# Fitting a minibinder to the loops and strands of CIA30

How does a small helical protein hold a surface that mixes greasy side chains, exposed backbone and positive charge? Covering hydrophobic groups is favorable, but polar groups stripped of water need new partners. That is the problem at this site on Complex I intermediate-associated protein 30 (CIA30) from Gammaproteobacteria.

Target sequence: METSFKEIALIDDFSREEKASNGHSWHYVSDTVMGGISQGSAHHGEKQGTAALMLKGTVSLENNGGFIQAALDLASSGSFLDATGATGIAVSLCGDGQDYAINLRTAHTHRPWQSYRCALQSRVTWKTHYLPFACFEAHRIEQPLDISHLRRIGVIAIGRPGPARVALSRLALYRDGSSG

Starting binder, 72 residues: DDDDDDEDREFVLKMVRNLEKNMEKNPGNRGLSPEQLKQLMKYLKSFEDHRDDDSRSKEYMKKVFKFLYEIF

Structure prediction before any mutation:
Amino acid sequence: METSFKEIALIDDFSREEKASNGHSWHYVSDTVMGGISQGSAHHGEKQGTAALMLKGTVSLENNGGFIQAALDLASSGSFLDATGATGIAVSLCGDGQDYAINLRTAHTHRPWQSYRCALQSRVTWKTHYLPFACFEAHRIEQPLDISHLRRIGVIAIGRPGPARVALSRLALYRDGSSG
Amino acid sequence: DDDDDDEDREFVLKMVRNLEKNMEKNPGNRGLSPEQLKQLMKYLKSFEDHRDDDSRSKEYMKKVFKFLYEIF
């Protein structure tokens, strides 16, 4: 009857700027690495009284570009996070009403164009979204999403030109009550 | 297969062209340290310098994709 969601592993509560709760650090990355011209940044701060990481900028499709992203390693280089037993990603997010995505990379995403993305619509107030792994769509990769070999997670503005503004205040793995 | 190599090569060629345009505009924040950017540009220049040598250009493409694997 009532579906309950339980956080089972914290990825980041954004309480520290130097390191996420998992011990790794957030980094900004955009299409400019590949010659695009999108402009942006990711900065820790406060939004509506809550500690957060804020991704903001302007997306351009020029020069085969089209994204800005903030990303966090889920494990040390050469290792992977095993999310077996989790239903998906819980993300607390506040934005500008536009769509954003949570982006996952695995051991199998060997090319920059390969990823698994789950879109969500932001609100101008804080909301926690529960994103099942089953809802992540593969992009230019045939392997199904392998949740036992996760290497990186990000929040991404992709595919539309114009302003982007979105903040994160919590990321965790969650389990629903029906996976028992 | 040559088709997979062609897709990789096409991507790196576009990246070189777009970075040349981008460098002239100086877009600012790439999210890379100066050392990372220098390393990436070195691999891309080496790829371009050995473009007619399939063995050498493939070597540098692998380094580009390994670099990008750690960033994206």

All structures and binding outcomes here come from computation, not measurement. Mutations are always in the binder, and each design is compared with the parent, the best design so far.

## 1. Glu7→Trp/Gly31→Tyr

Our calculations indicate that Glu7→Trp/Gly31→Tyr strongly disfavors complex formation. In the binder's first helix, Trp7 still lies against target Trp113 but cannot replace glutamate's salt bridge to target Arg140. In the binder's loop, Tyr31 reaches target His27 and Val29, while binder Leu19 loses its packing. Lost charge pairing, added bulk or both could be responsible.

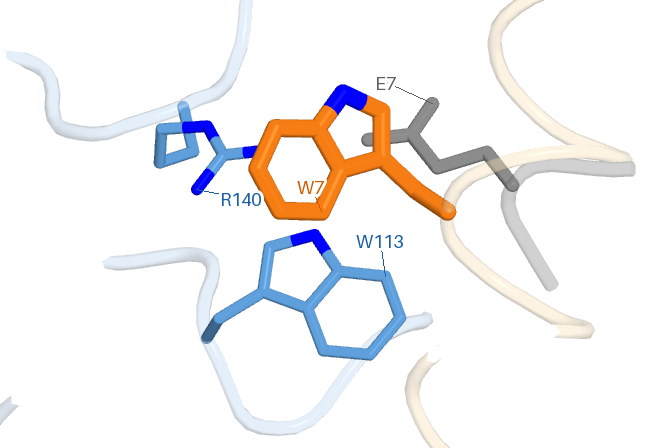
Glu7→Trp beside target Trp113 and Arg140, with the old side chain gray, the new one orange and target residues blue. Here and below, any dashes link polar atoms that lie close in one sampled model; the description keeps to bonds found in a majority of the models.

## 2. Arg30→Ser/Ser55→Glu

Arg30→Ser/Ser55→Glu is predicted to leave binding about the same. Binder Arg30 packs against target Thr32 and hydrogen-bonds to its backbone; serine keeps a link to that residue through its own backbone. Binder position 55, in the third helix, has no lasting target contact either way. The long arginine appears dispensable.

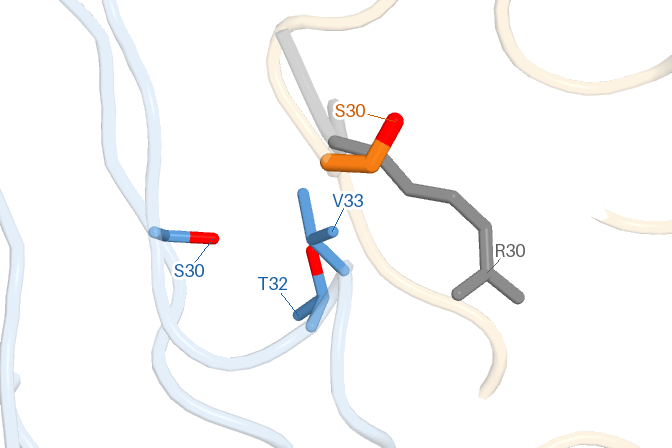
Arg30→Ser with target Ser30, Thr32 and Val33.

## 3. Gly31→Leu/Ile71→Thr

Once Gly31→Leu/Ile71→Thr is made, the modelled interaction is severely undermined. In the parent, Gly31 grazes target Tyr28, while Ile71 rests on target Val29 and makes a backbone hydrogen bond to target His27. The variant cannot be placed reliably, so its contacts offer no explanation.

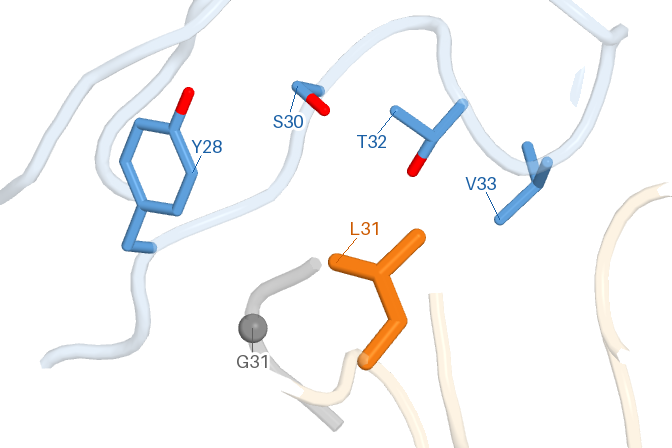
Gly31→Leu with target Tyr28, Ser30, Thr32 and Val33.

## 4. Asn22→Lys/Leu68→Val

The computed outlook for Asn22→Lys/Leu68→Val is strongly negative. Binder Asn22 sits against target Gly35 and hydrogen-bonds to the backbone of Gly36; lysine gives up both and only brushes target Thr32. Binder Met15 and Asn18 lose contacts too, while Val68 still reaches target Pro112. This suggests a loosened first helix, although the smaller valine may contribute.

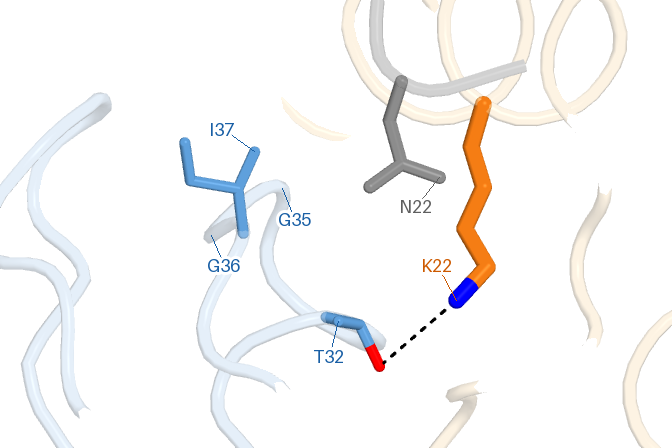
Asn22→Lys with target Thr32, Gly35, Gly36 and Ile37.

## 5. Glu7→Arg/Phe72→Trp

The Glu7→Arg/Phe72→Trp variant's predicted affinity falls sharply. Binder Arg7 replaces the salt bridge to target Arg140 with a like charge nearby. At the binder's C-terminus, Phe72 nestles among target Val29, Val33, Met34, Phe67 and Pro112; tryptophan keeps most of these, trading Val33 for packing on Arg105. Charge reversal is a plausible cause, though the larger ring is not cleared.

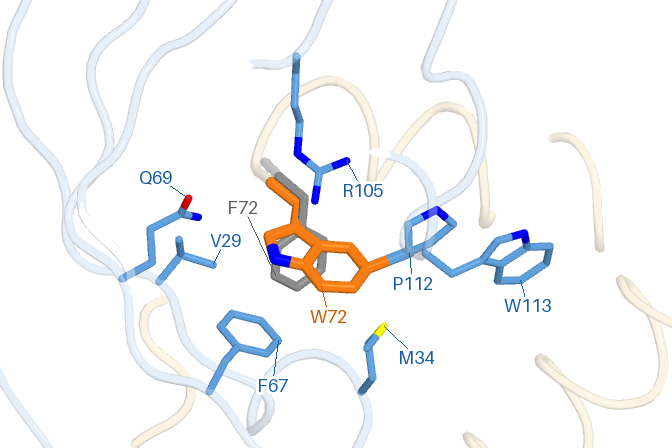
Phe72→Trp among target Val29, Met34, Phe67, Gln69, Arg105, Pro112 and Trp113.

## 6. Pro27→Thr/Tyr69→Gln

Our calculations indicate that Pro27→Thr/Tyr69→Gln disfavors the complex. Binder Tyr69, in the third helix, lies against target Thr109, His110 and Arg151, whereas glutamine retains only a backbone hydrogen bond to target Arg152. Losing that packing may be costly. Binder Pro27 has little target contact to lose, but replacing it could also relax the loop.

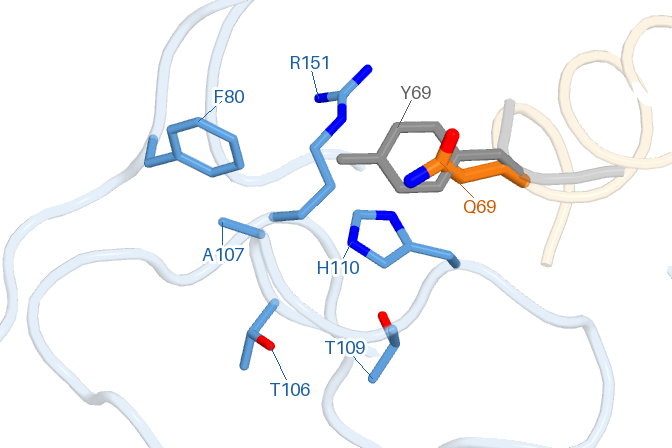
Tyr69→Gln with target Phe80, Thr106, Ala107, Thr109, His110 and Arg151.

## 7. Phe11→Val/Phe65→Val

Phe11→Val/Phe65→Val is expected to make the binder bind much worse. Its two rings, from the first and third helices, both cover target Pro112 and Trp113, with Phe11 also reaching target Met34 and Phe65 target Arg111. Val11 keeps only Trp113, and Val65 makes only glancing contact. Valine is hydrophobic, but probably too short to cover this patch from both positions.

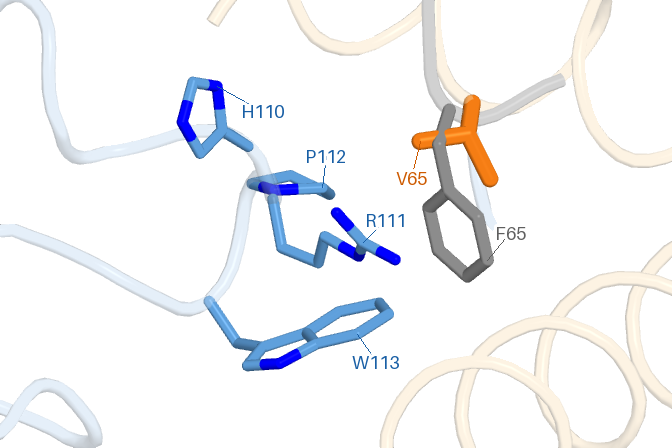
Phe65→Val with target His110, Arg111, Pro112 and Trp113.

## 8. Lys21→Glu/Phe72→Met

With Lys21→Glu/Phe72→Met, the modelled interaction is preserved. Binder Lys21 only skims target Asn63, and glutamate makes no stable contact. Met72 lets go of target Val29 but still packs against Val33, Met34, Phe67 and Pro112, suggesting that this pocket accepts a flexible hydrophobic chain in place of a ring.

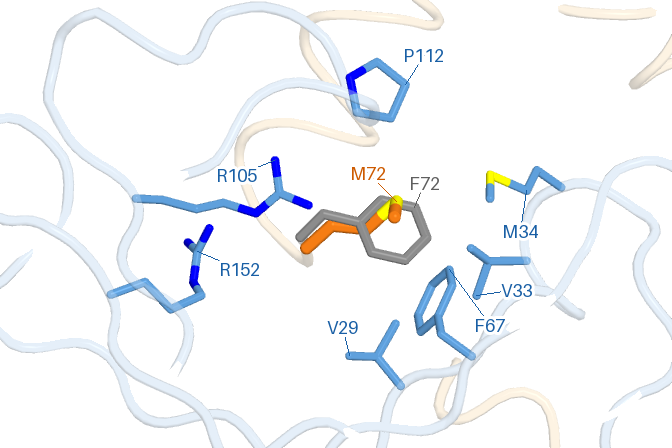
Phe72→Met among target Val29, Val33, Met34, Phe67, Arg105, Pro112 and Arg152.

## 9. Lys14→Leu/Glu70→Gly

For Lys14→Leu/Glu70→Gly, the predicted outlook is neutral. Binder position 14 stays at the fringe, near target Asn64. Gly70 loses glutamate's hydrogen bond to target Ser77 but keeps the backbone bond to target Arg152. The main chain seems to do the useful work at this position.

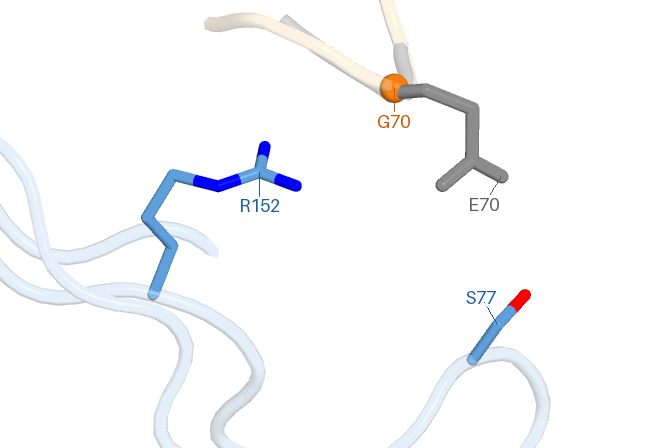
Glu70→Gly with target Ser77 and Arg152.

## 10. Glu7→Met/Asp8→Gln

Computed affinity decreases with Glu7→Met/Asp8→Gln. The new binder side chains still touch target Trp113 and Arg111, respectively, but the original salt bridges to target Arg140 and Arg111 are gone. Binder Asp4 picks up Arg111, apparently without making up the difference. Every replacement of Glu7 so far accompanies a setback, which suggests its charge matters, though it never changes alone.

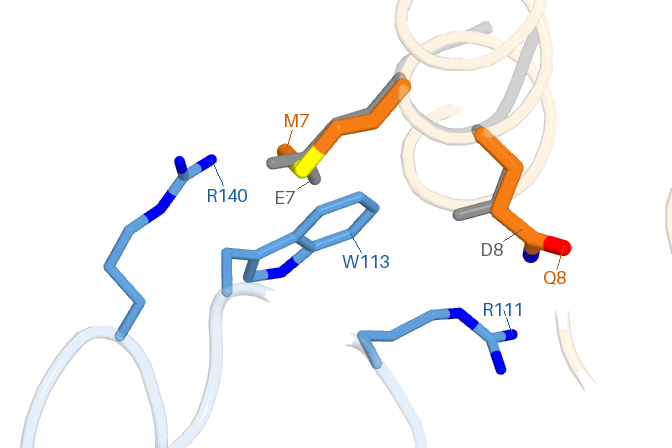
Glu7→Met/Asp8→Gln with target Arg111, Trp113 and Arg140.

## 11. Arg30→Asp/Phe72→Leu

Our calculations indicate that Arg30→Asp/Phe72→Leu favors complex formation, so it becomes the parent. Binder Asp30 packs against target Tyr28 and hydrogen-bonds to Thr32. Its neighbor Asn29 shifts from target Tyr28 and Gly40 to bond with Thr32 as well. Leu72 occupies the hydrophobic pocket, touching target Val29, Met34, Phe67 and Pro112. The rearranged loop or a better terminal fit could explain the gain; neither is isolated.

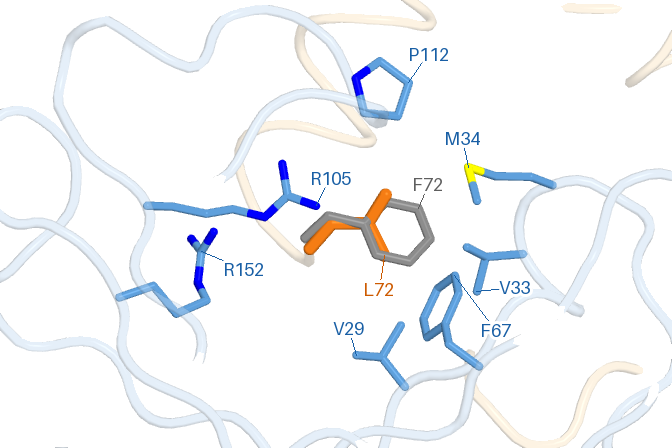
Phe72→Leu among target Val29, Val33, Met34, Phe67, Arg105, Pro112 and Arg152.

## 12. Leu19→Met/Gly31→Ser

Leu19→Met/Gly31→Ser is predicted to make the binder bind better, and both mutations carry forward. Binder Met19 reaches target Met34 as well as Gly35. Where glycine made only light contact, Ser31 packs on target Val29 and hydrogen-bonds to target Ser30 and Thr32, while binder Asp30 gains a bond to target Tyr28. A small hydroxyl may suit this polar stretch better than the bulky residues tried earlier, though methionine could share the credit.

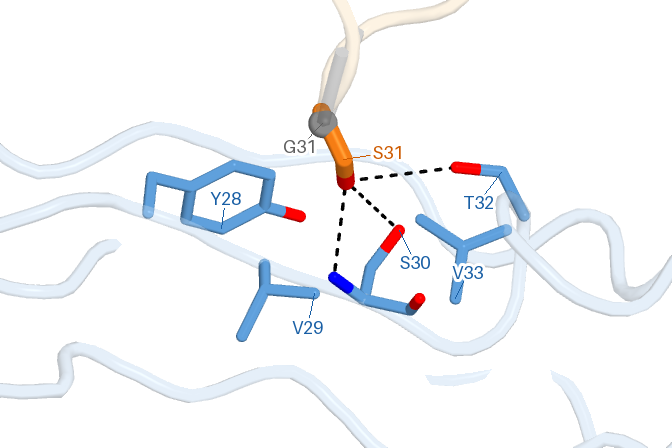
Gly31→Ser with target Tyr28, Val29, Ser30, Thr32 and Val33.

## 13. Phe11→Asn/Leu32→Ile

After Phe11→Asn/Leu32→Ile, the computed interaction is essentially unchanged. Binder Asn11 loses target Met34 and Pro112 but keeps Trp113, which binder Met15 now also touches, perhaps compensating. Ile32 rests on target Val33 as leucine does. This tolerance hints that Phe65 is the more important ring in design 7, although the parent and the substitution differ.

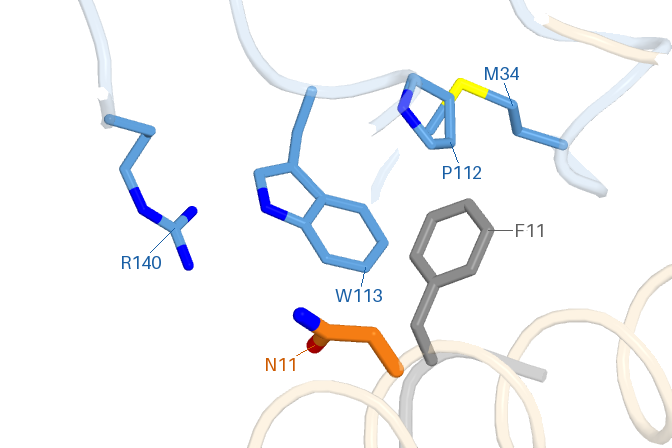
Phe11→Asn with target Met34, Pro112, Trp113 and Arg140.

## 14. Asn18→Gln/Asn29→Glu

The modelled outlook for Asn18→Gln/Asn29→Glu is negative. Binder Gln18 still packs against target Gly35 and Asn63 but loses the hydrogen bond to Asn63's backbone. Glu29 touches target Thr32 without asparagine's hydrogen bonds, and binder Asp30 loses its bonds to target Tyr28, Ser30 and Thr32. Adjacent acids may repel each other and upset the loop.

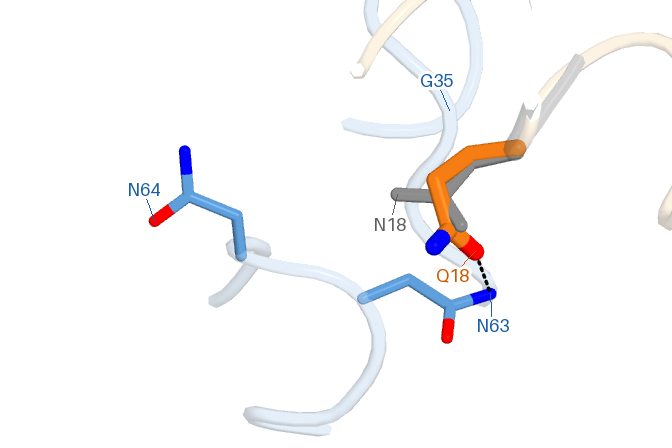
Asn18→Gln with target Gly35, Asn63 and Asn64.

## 15. Asn18→Thr/Leu40→Val

The Asn18→Thr/Leu40→Val variant maintains its predicted affinity. Like glutamine, binder Thr18 keeps the packing but drops the bond to target Asn63. Val40, in the second helix, gives up only a faint touch on target Val33. The Asn63 bond thus seems optional, making position 29 the likelier source of the previous setback.

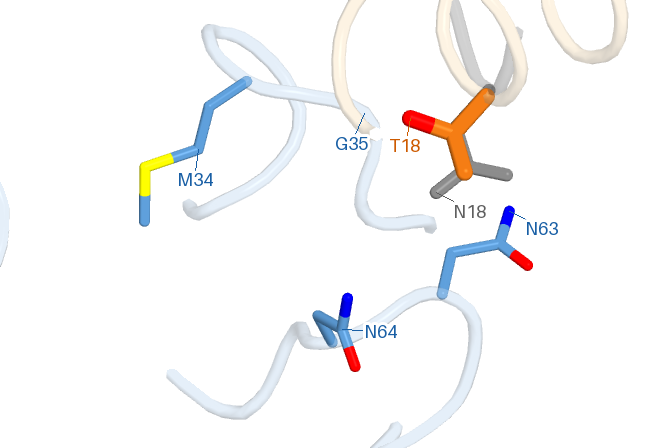
Asn18→Thr with target Met34, Gly35, Asn63 and Asn64.

## 16. Asn22→Gln/Tyr69→Phe

Our calculations find Asn22→Gln/Tyr69→Phe neutral toward complex formation. Binder Gln22 exchanges hydrogen bonds to the backbone of target Gly35 and Gly36 for packing on Gly35 and Ile37, staying with a loop that lysine left. Phe69 loses tyrosine's hydrogen bonds to target Arg151 but still lies against it and Thr109, and binder Glu70 gains a salt bridge to Arg151. The hydroxyl appears unnecessary.

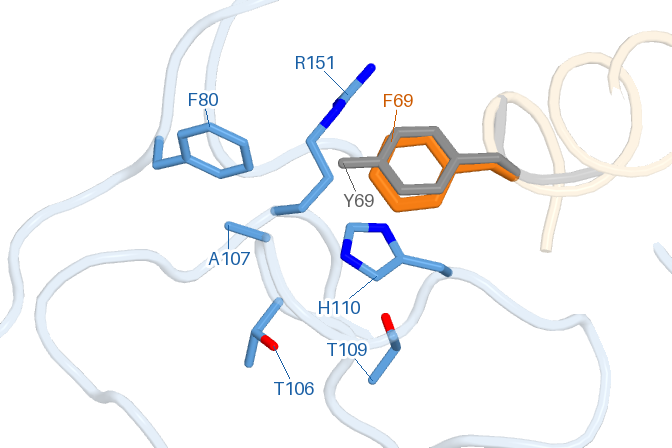
Tyr69→Phe with target Phe80, Thr106, Ala107, Thr109, His110 and Arg151.

## 17. Asn18→Thr/Tyr69→Asp

With Asn18→Thr/Tyr69→Asp, the binder is expected to bind about as well as its parent. Thr18 behaves as before. Asp69 gives up the ring's packing but forms salt bridges with target Arg105 and Arg151. Charge pairing may therefore substitute for aromatic contact here; the glutamine of design 6 supplies neither.

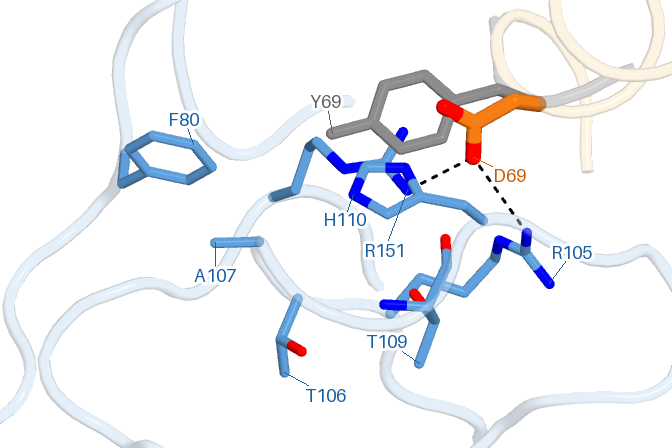
Tyr69→Asp with target Phe80, Arg105, Thr106, Ala107, Thr109, His110 and Arg151.

## 18. Leu68→Asn/Leu72→Gly

Once Leu68→Asn/Leu72→Gly is made, the predicted interaction is greatly weakened. Both binder leucines pack against target Val33 and Pro112, with Leu72 also reaching Val29 and Phe67. Asn68 has no persistent contact, and Gly72 makes only a backbone bond to target Arg152. Binder Met19, Asn29 and Ser31 lose packing too, suggesting that the leucines help seat the wider interface.

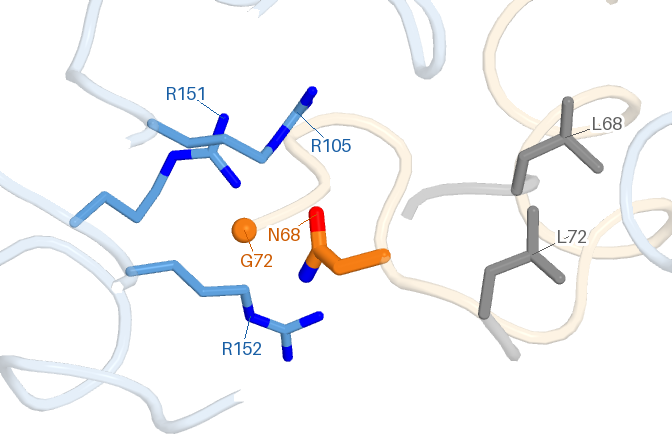
Leu68→Asn/Leu72→Gly with target Arg105, Arg151 and Arg152, the old binder overlaid on the new pose.

## What this target wants

The best design overall is design 12, which carries Leu19→Met/Arg30→Asp/Gly31→Ser/Phe72→Leu and is predicted to bind better than the start.

Final binder: DDDDDDEDREFVLKMVRNMEKNMEKNPGNDSLSPEQLKQLMKYLKSFEDHRDDDSRSKEYMKKVFKFLYEIL

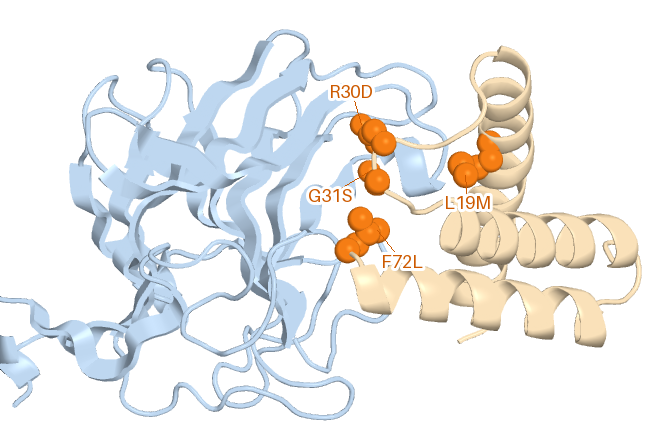
The whole final complex, with the target pale blue, the binder pale orange and the changed side chains as orange spheres.

Because the mutations come in pairs, preferences at single positions remain inferences. The predictions favor a hydrophobic center: binder Phe65, Leu68 and Leu72 gathered around target Pro112, with Met15 and Met19 on target Met34. Position 72 also accepts phenylalanine or methionine.

Around that center, they favor matched polar groups. Binder Glu7 and Asp8 pair with target Arg140 and Arg111. The short side chains of binder Asn29, Asp30 and Ser31 hydrogen-bond along the target stretch from Tyr28 to Thr32. Binder position 22 suits an amide, and position 69 an aromatic ring or aspartate facing target Arg151. Binder positions 11, 18 and 70 are more forgiving.

The modelled results argue against removing the first helix's interface acids, placing bulk at binder position 31, putting lysine at 22 or glutamate at 29, and shrinking the hydrophobic side chains at 65 and 68 or stripping the one at 72.